Shaping a minibinder for a Xanthomonadaceae attachment protein

A leucine lies exposed on a strand of this target, an oily spot with an aspartate and a glutamate close by. It belongs to an attachment protein from Xanthomonadaceae, possibly shown here as a single domain. All the structures and outcomes below were computed rather than measured, so every effect on binding is a prediction.

The target sequence: MTSLPTDALVVIADGEGARLFRNRGKGGAVSLHQVDLLELMNMNDDGPAGSMPGESSGRQIDEATFAKQLAKGLNDSALKQQYTHVVLVADPVTLGRMRPLLHKETTQRIVAEIGKDLTNSRLEAIEQVLAAA

The starting minibinder, 93 residues long: GRREREEAIFERLLMRKAAKIARMKRWLELGQGPSEELERLYERVMERFIARARRQFRALRRRQAGAGRAVTNADVNRVLARLTDVARKELLQ

The predicted pose of the binder on its target:
């Protein structure tokens, strides 16, 4: 990534939620302003914890559901032209789950994908990662 | 009984949503730093969330009982998801 565009949408996600930022920096500078926080909206919590192998089965379903919700949100916003550029930052599993679900309009707007879980990182650390990318 | 099962559903899902609101507050701290203002906002938002959730759960139970139906996980999730979204917006101002 040569430089982060002004007003680029920056998505910092894991399997359970996301922090959304806009870059307000000019001339290639990185200055992120937080614009949204997202969490899994689980409307049906009826699956028994023991209905699938291993205790992590429900967690994997929840994480797949969140990746789907996040991808849908990005797709809807891209189709409404609510962002021109996006950087996706998430753990490799979440990125892998999202990738096949992204609309062409979304993928055309991606300037970088970064396979790191930065959801618990301070703003300055996130900005450093983006500036070095 | 039914009352106890419905309350158990509510309390479990309420705790899960409260934990998500707490995580959102921690994310705000990571983005803007800790402050007494953020702590007071979070306390108000959480207090409102819990009060609204309990009020709407009681109303939901009355409606379902009047219709001869039990309160389900889906019923409670629907209410709590909307209220969690309100709490999120209040935190973001």
């Amino acid at each position: 990534m040569t430089s982060l565009p002004t007003d680029a949408l920056v998505v910092i996600a894991d399997g359970e939620g996301a922090r959304l930022f806009r870059n307000r920096g000019k001339g290639g500078a990185v200055s992120l302003h937080q614009v949204d926080l997202l969490e899994l909206m689980n409307m049906n919590d009826d699956g028994p914890a023991g209905s699938m192998p291993g205790e992590s089965s429900g967690r994997q379903i929840d994480e797949a559901t969140f990746a789907k919700q996040l991808a849908k949100g990005l797709n809807d916003s891209a189709l409404k032209q609510q962002y021109t550029h996006v950087v996706l930052v998430a753990d490799p599993v979440t990125l892998g789950r999202m990738r096949p679900l992204l609309h062409k309009e979304t993928t055309q707007r991606i300037v970088a994908e970064i396979g790191k879980d930065l959801t618990n990182s301070r703003l300055e650390a996130i900005e450093q990662v983006l500036a070095a990318a | 009984g039914r009352r106890e099962r419905e309350e158990a559903i509510f309390e479990r899902l309420l705790m899960r949503k409260a934990a998500k609101i707490a995580r959102m507050k921690r994310w705000l701290e990571l983005g803007q730093g800790p402050s007494e203002e953020l702590e007071r906002l979070y306390e108000r938002v959480m207090e409102r969330f819990i009060a609204r959730a309990r009020r709407q759960f009681r109303a939901l139970r009355r409606r379902q009982a009047g219709a001869g139906r039990a309160v389900t996980n889906a019923d409670v999730n629907r209410v709590l998801a909307r209220l969690t979204d309100v709490a999120r917006k209040e935190l973001l101002q």

At the start, binder residues M24, W27, L28 and L92 gathered around that leucine, target L37. Arginines and lysines on binder helices 1 and 3 paired with the target's acidic E16, D36, E39 and D45. A script chose the changes and applied each set to the incumbent, the best design up to that point.

The first design, R23I+L92V, ranked far lower than the start. Isoleucine could not keep the salt bridge from binder R23 to target E16. The valine still rested against target L37, but the binder shifted and its L13 left target D45. The lost charge pair may have mattered, though neither change was tested alone.

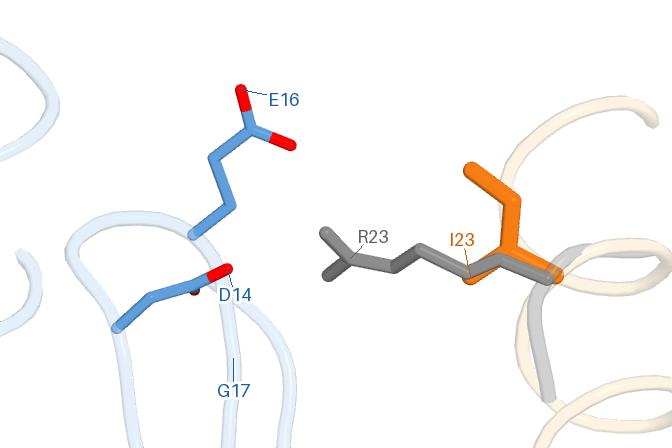
R23I near target D14, E16 and G17, with the old side chain in gray, the new one in orange and target residues in blue. Each close-up shows one of several predicted models, with close polar atoms joined by dashes; the text follows the consensus of the predictions, so the two can differ.

M24L+G31A was predicted to strengthen binding and became the incumbent. On helix 1, leucine covered target L37 and E39 as methionine had, while alanine, like glycine, only grazed the target. Binder N73 also reached target G47. Leucine is less flexible than methionine and alanine favors helices more than glycine does, so a steadier helix is one plausible explanation.

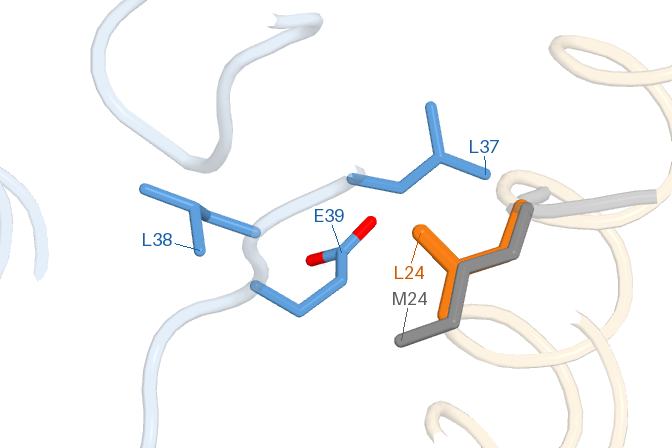
M24L beside target L37, L38 and E39.

Predicted binding was weaker with I50P+N77D+D85E. On helix 3, position 77 moved its hydrogen bond from the backbone of target N42 to that of M43, and position 85 stayed against target M41. Binder N73 lost target G47. Position 50 had no lasting target contact, but proline there may have disturbed helix 2.

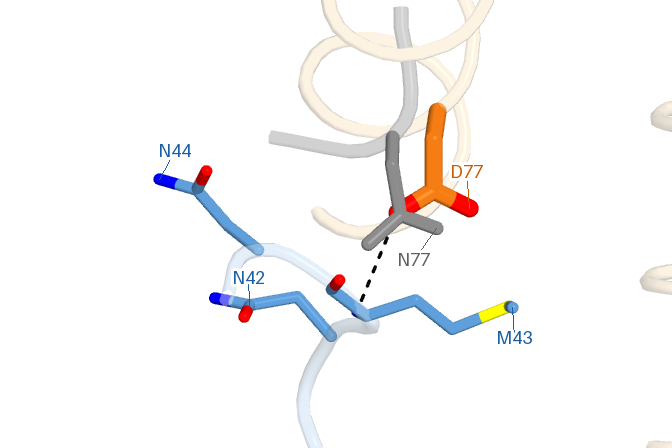
N77D alongside target N42, M43 and N44.

L28T ranked higher and was carried forward. This helix 1 position gave up hydrophobic contact with target L37 for a hydrogen bond to target Q34. Because the change came alone, it suggests that a small polar side chain suits this edge of the leucine patch.

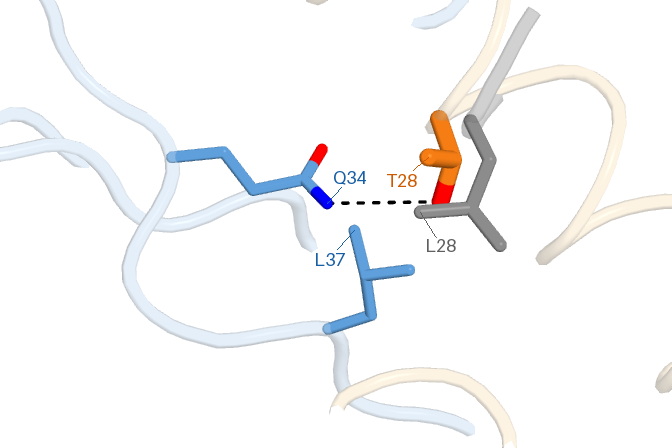
L28T with target Q34 and L37.

L30I+L92F was expected to reduce affinity sharply. Binder L30 had nestled against target R19 and the loop from N120 to R122, with a backbone hydrogen bond to target L123. Isoleucine kept only N120. Phenylalanine at 92 extended its reach to target V35, but binder T28 and A31 both lost hold of target Q34.

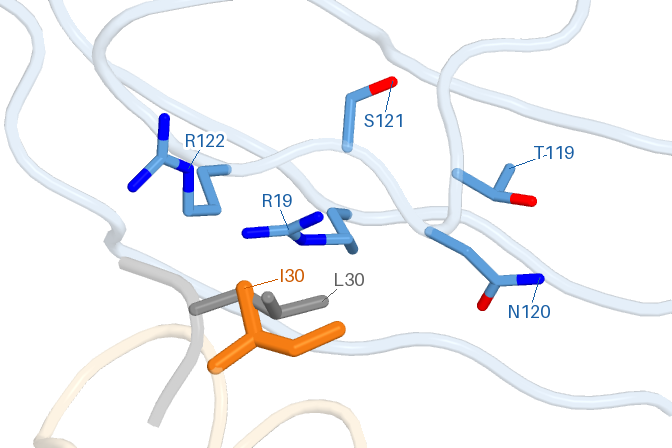
L30I against target R19 and the loop from T119 to R122.

The design with R16K+L30V was far inferior by the score. Binder R16 had paired with target D46, and L30 had fitted the loop around target N120. The variant could not be placed reliably, leaving its contacts unknown. Valine and isoleucine both branch near the backbone and may fit position 30 poorly, although neither was tried alone.

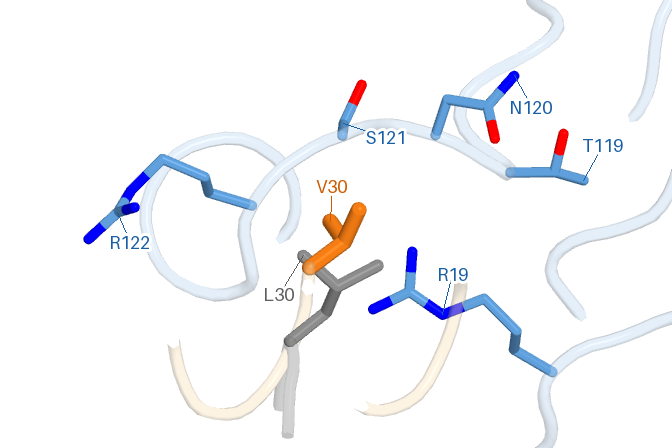
L30V near target R19, N120, S121 and R122.

R23Y+A31I was predicted to weaken binding greatly. In the incumbent, R23 formed a salt bridge with target D14, and A31 sat against target F21 and Q34. No dependable arrangement emerged for the variant. Removing the charge or crowding the alanine's space could each have contributed.

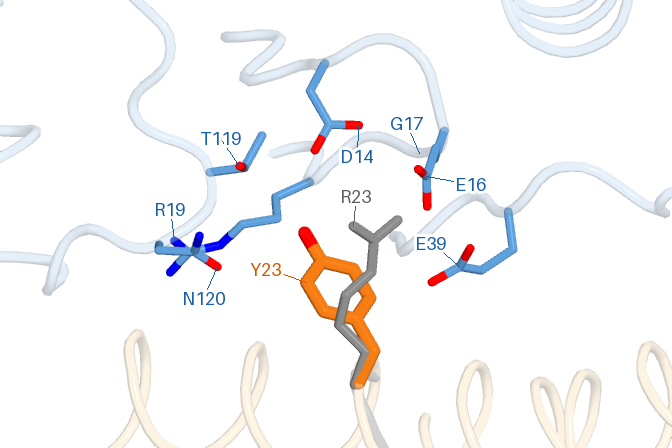
R23Y laid onto the earlier design's pose, near target D14, E16, R19 and E39.

T28S left predicted binding essentially unchanged, so threonine stayed. Serine preserved the hydrogen bond to target Q34, with some reshuffling elsewhere around target M41 and D45. The shared hydroxyl therefore seems more important than threonine's extra methyl group.

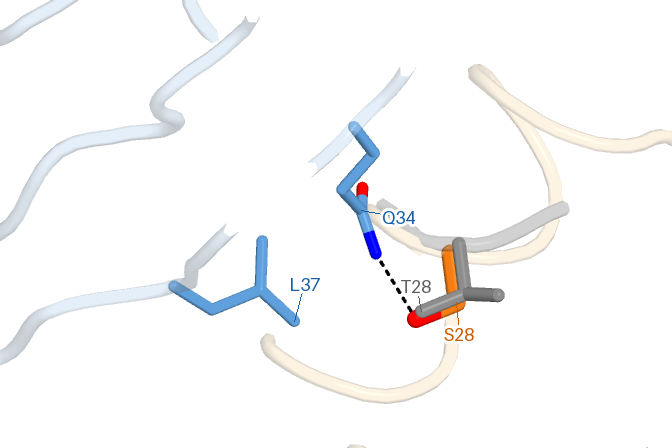
T28S with target Q34 and L37.

K20R+L92I ranked level with the incumbent and was not kept. Arginine on helix 1 retained lysine's salt bridge to target E39 and also engaged target E16. Isoleucine held target L37 but let go of D36. Other binder residues gained contact with target M43, yet the busier interface brought no predicted benefit.

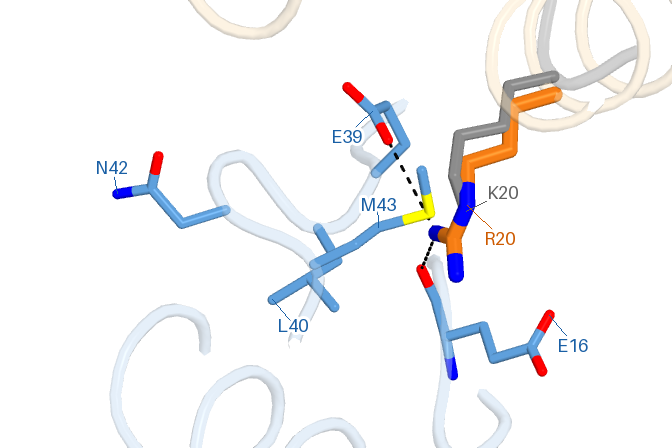
K20R among target E16, E39, L40 and M43.

With A31I+R88K, predicted binding was much weaker. Binder A31 had touched target F21 and Q34, while R88 on helix 3 joined a salt bridge to target D36 with a hydrogen bond to the backbone of target L37. The variant's placement was uncertain. Isoleucine may be too bulky, and lysine may not bridge those partners as arginine's broad tip can.

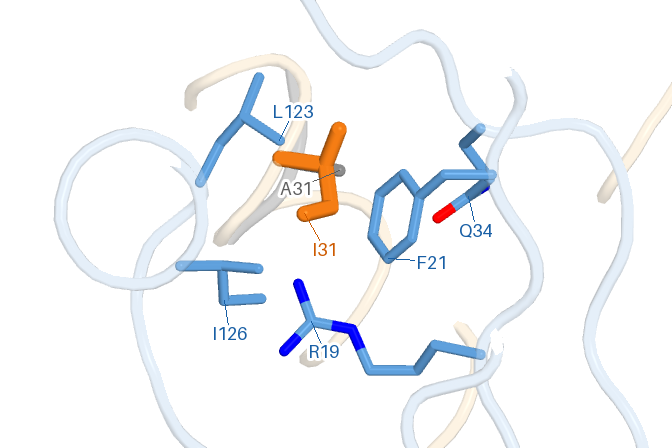
A31I superimposed on the earlier design's pose, near target F21, Q34 and L123.

R23P+L92R ranked far lower. It replaced the binder's partner for target D14 and a leucine that lay against target D36 and L37, and the modeling gave no trustworthy complex. Proline within helix 1 and a charge beside the hydrophobic patch are both plausible liabilities.

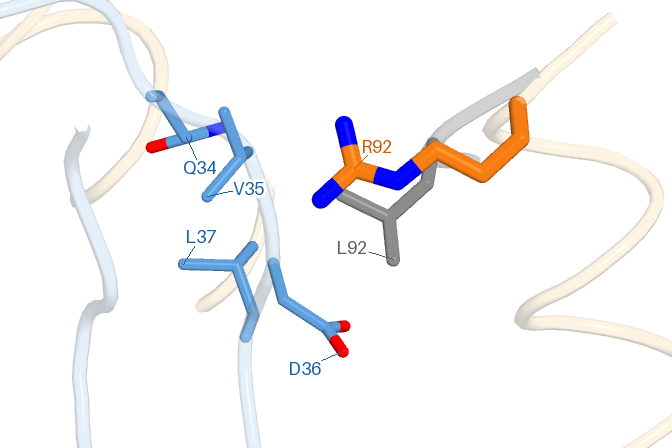
L92R laid onto the earlier design's pose, beside target Q34 through L37.

N73R+N77G scored about the same as the incumbent, which stayed in place. Binder N73 had touched target D45, and N77 had hydrogen-bonded to the backbone of target N42. Their replacements merely brushed that loop, suggesting that these helix 3 asparagines were dispensable.

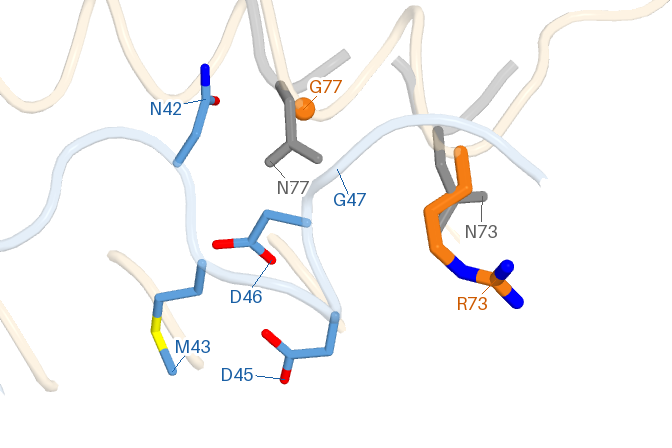
N73R+N77G along target N42, M43, D45, D46 and G47.

K17F+N77V was expected to enhance affinity, and it became the incumbent. On helix 1, lysine had hardly reached the target, whereas phenylalanine settled against target M41 and M43. Valine surrendered the hydrogen bond to target N42, while binder R12, L13 and R16 gained contacts along the same loop. Aromatic rings pack well with methionine, which offers a likely reason, though the valine's share is unknown.

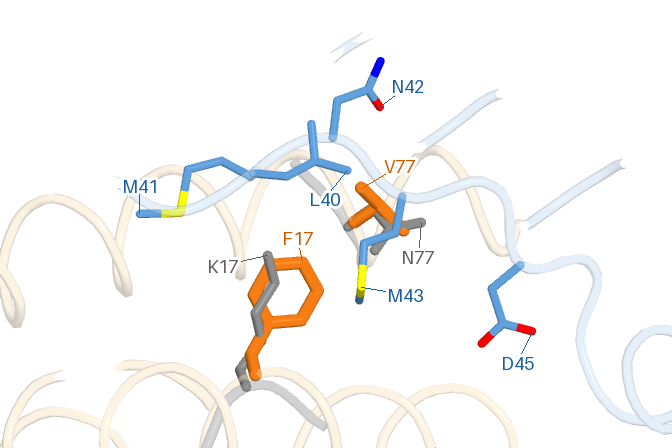
K17F+N77V around target M41, N42 and M43.

L13E+K20M proved far inferior by the score. Binder L13 had leaned on target D45, but glutamate made no lasting contact, perhaps because like charges repel. Methionine at 20 still touched target E39, without lysine's salt bridge or its hydrogen bond to the backbone of target L40. Binder R12 and R16 also lost their pairing with target D45.

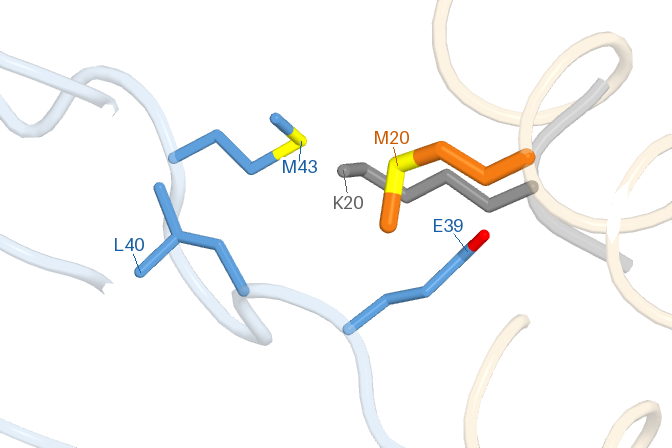
K20M beside target E39, L40 and M43.

M15H+E43R+D85E was superior by the score, and all three changes were carried forward. Binder positions 15 and 43 had no persistent target contact before or after, and 85 only skimmed target M41. Elsewhere, binder A31, V77 and R88 gained contact with target F21, N42 and M41, respectively. The changed residues' own contacts do not explain the result.

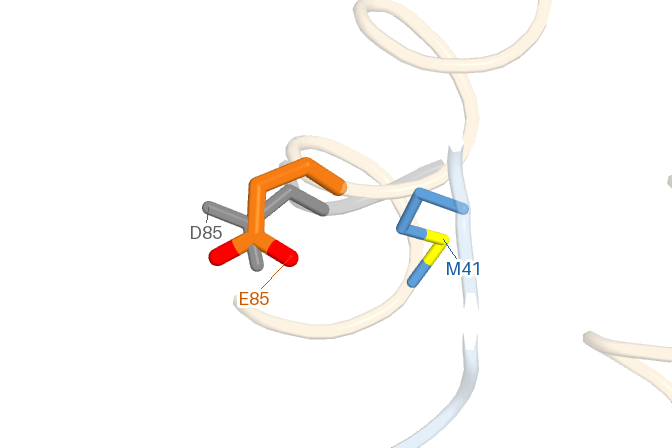
D85E near target M41.

T84I+R88W was predicted to weaken binding substantially. Position 84 on helix 3 remained against target M41. Tryptophan spread across the target strand and kept the backbone hydrogen bond to L37, but lost the salt bridge to target D36. Binder T28 also parted from target Q34. The added bulk apparently could not make up for these polar interactions.

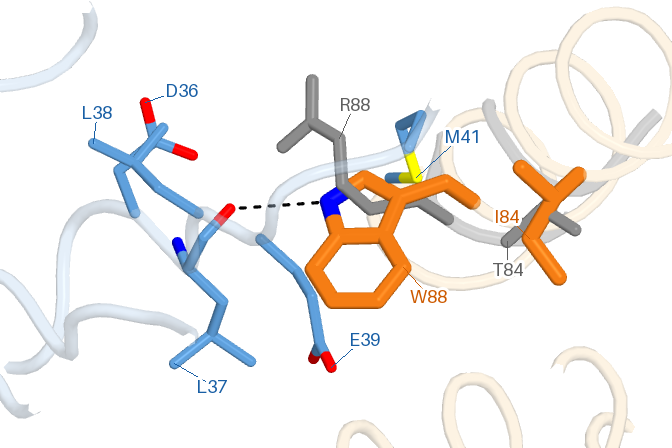
T84I+R88W over target D36 through E39 and M41.

V77D+R88I ranked far below the incumbent. Binder V77 had rested on target N42, and R88 had engaged target D36, L37 and M41. The variant found no convincing position. Isoleucine cannot supply arginine's polar bonds, and aspartate may be unwelcome near an acidic loop.

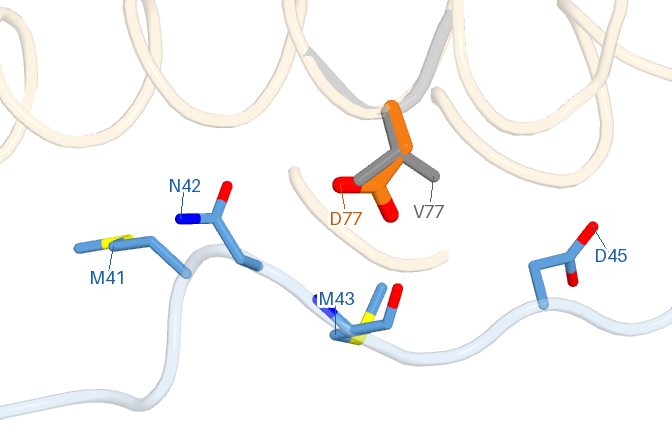
V77D overlaid on the earlier design's pose, near target N42, M43 and D45.

A large reduction in affinity was expected from R16P+R88I. Binder position 16 traded target M43 and a salt bridge to D45 for contact with target P48, while position 88 touched only target E39. Binder R12 and L13 also left target D45. Proline may have distorted helix 1, compounding the loss of both arginines.

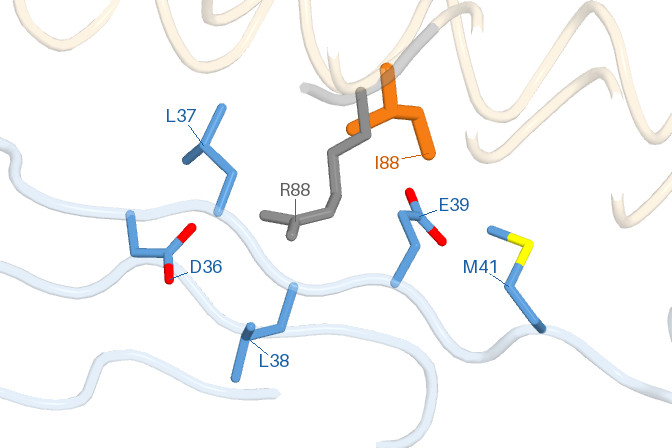
R88I beside target D36, L37, E39 and M41.

K20R on its own ranked lower. Arginine reproduced lysine's contacts with target E39, L40 and M43, but binder F17 lost target M41, V77 lost target N42, and R23 switched from target E39 to E16. The same change had been neutral alongside L92I, so its cost may depend on its surroundings, which now included F17.

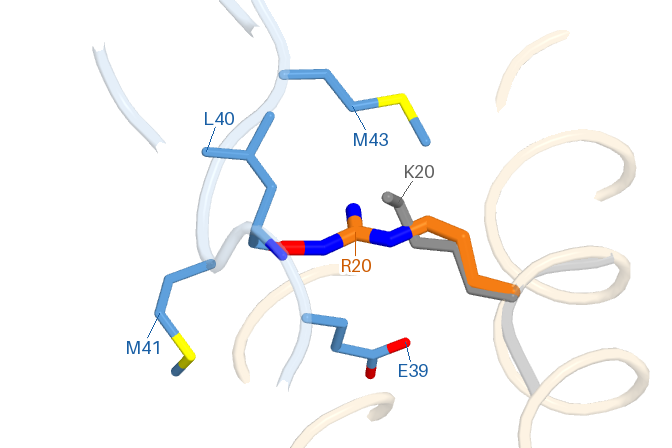
K20R among target E39, L40, M41 and M43.

The best design overall carried M15H+K17F+M24L+L28T+G31A+E43R+N77V+D85E. It ranked far higher than the start, and its interface was modeled with confidence.

Its sequence: GRREREEAIFERLLHRFAAKIARLKRWTELAQGPSEELERLYRRVMERFIARARRQFRALRRRQAGAGRAVTNADVVRVLARLTEVARKELLQ

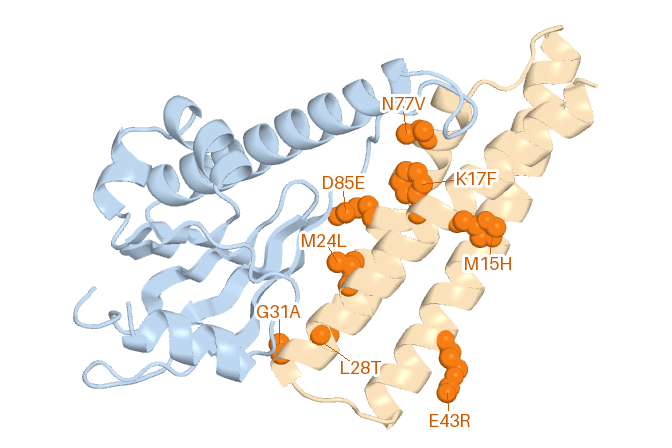
The final complex, with the target in pale blue, the binder in pale orange and side chains that differ from the start as orange spheres.

For this target, the predictions favor a hydrophobic center bordered by positive charges. Binder L24, W27 and L92 surround target L37, and W27, which was never varied, also bonds to the backbone of target T119. Nearby, the preferred residues are leucine at binder position 30 against the target's N120 loop, a small hydroxyl side chain at 28 for target Q34, and a compact alanine at 31. Phenylalanine at 17 covers target M41 and M43.

Around that center, the models favor binder R12 and R16 for target D45, K20 for target E39, R23 for target D14 and E39, and R88 for target D36 and the neighboring backbone. Binder positions 73 and 77 appear more forgiving. Every design that replaced R16, R23 or R88 ranked far lower, as did those with isoleucine or valine at 30 or isoleucine at 31, and every design that put proline in a helix lost ground. These changes always came with others, so their individual costs are uncertain, but they are the ones the predictions suggest avoiding.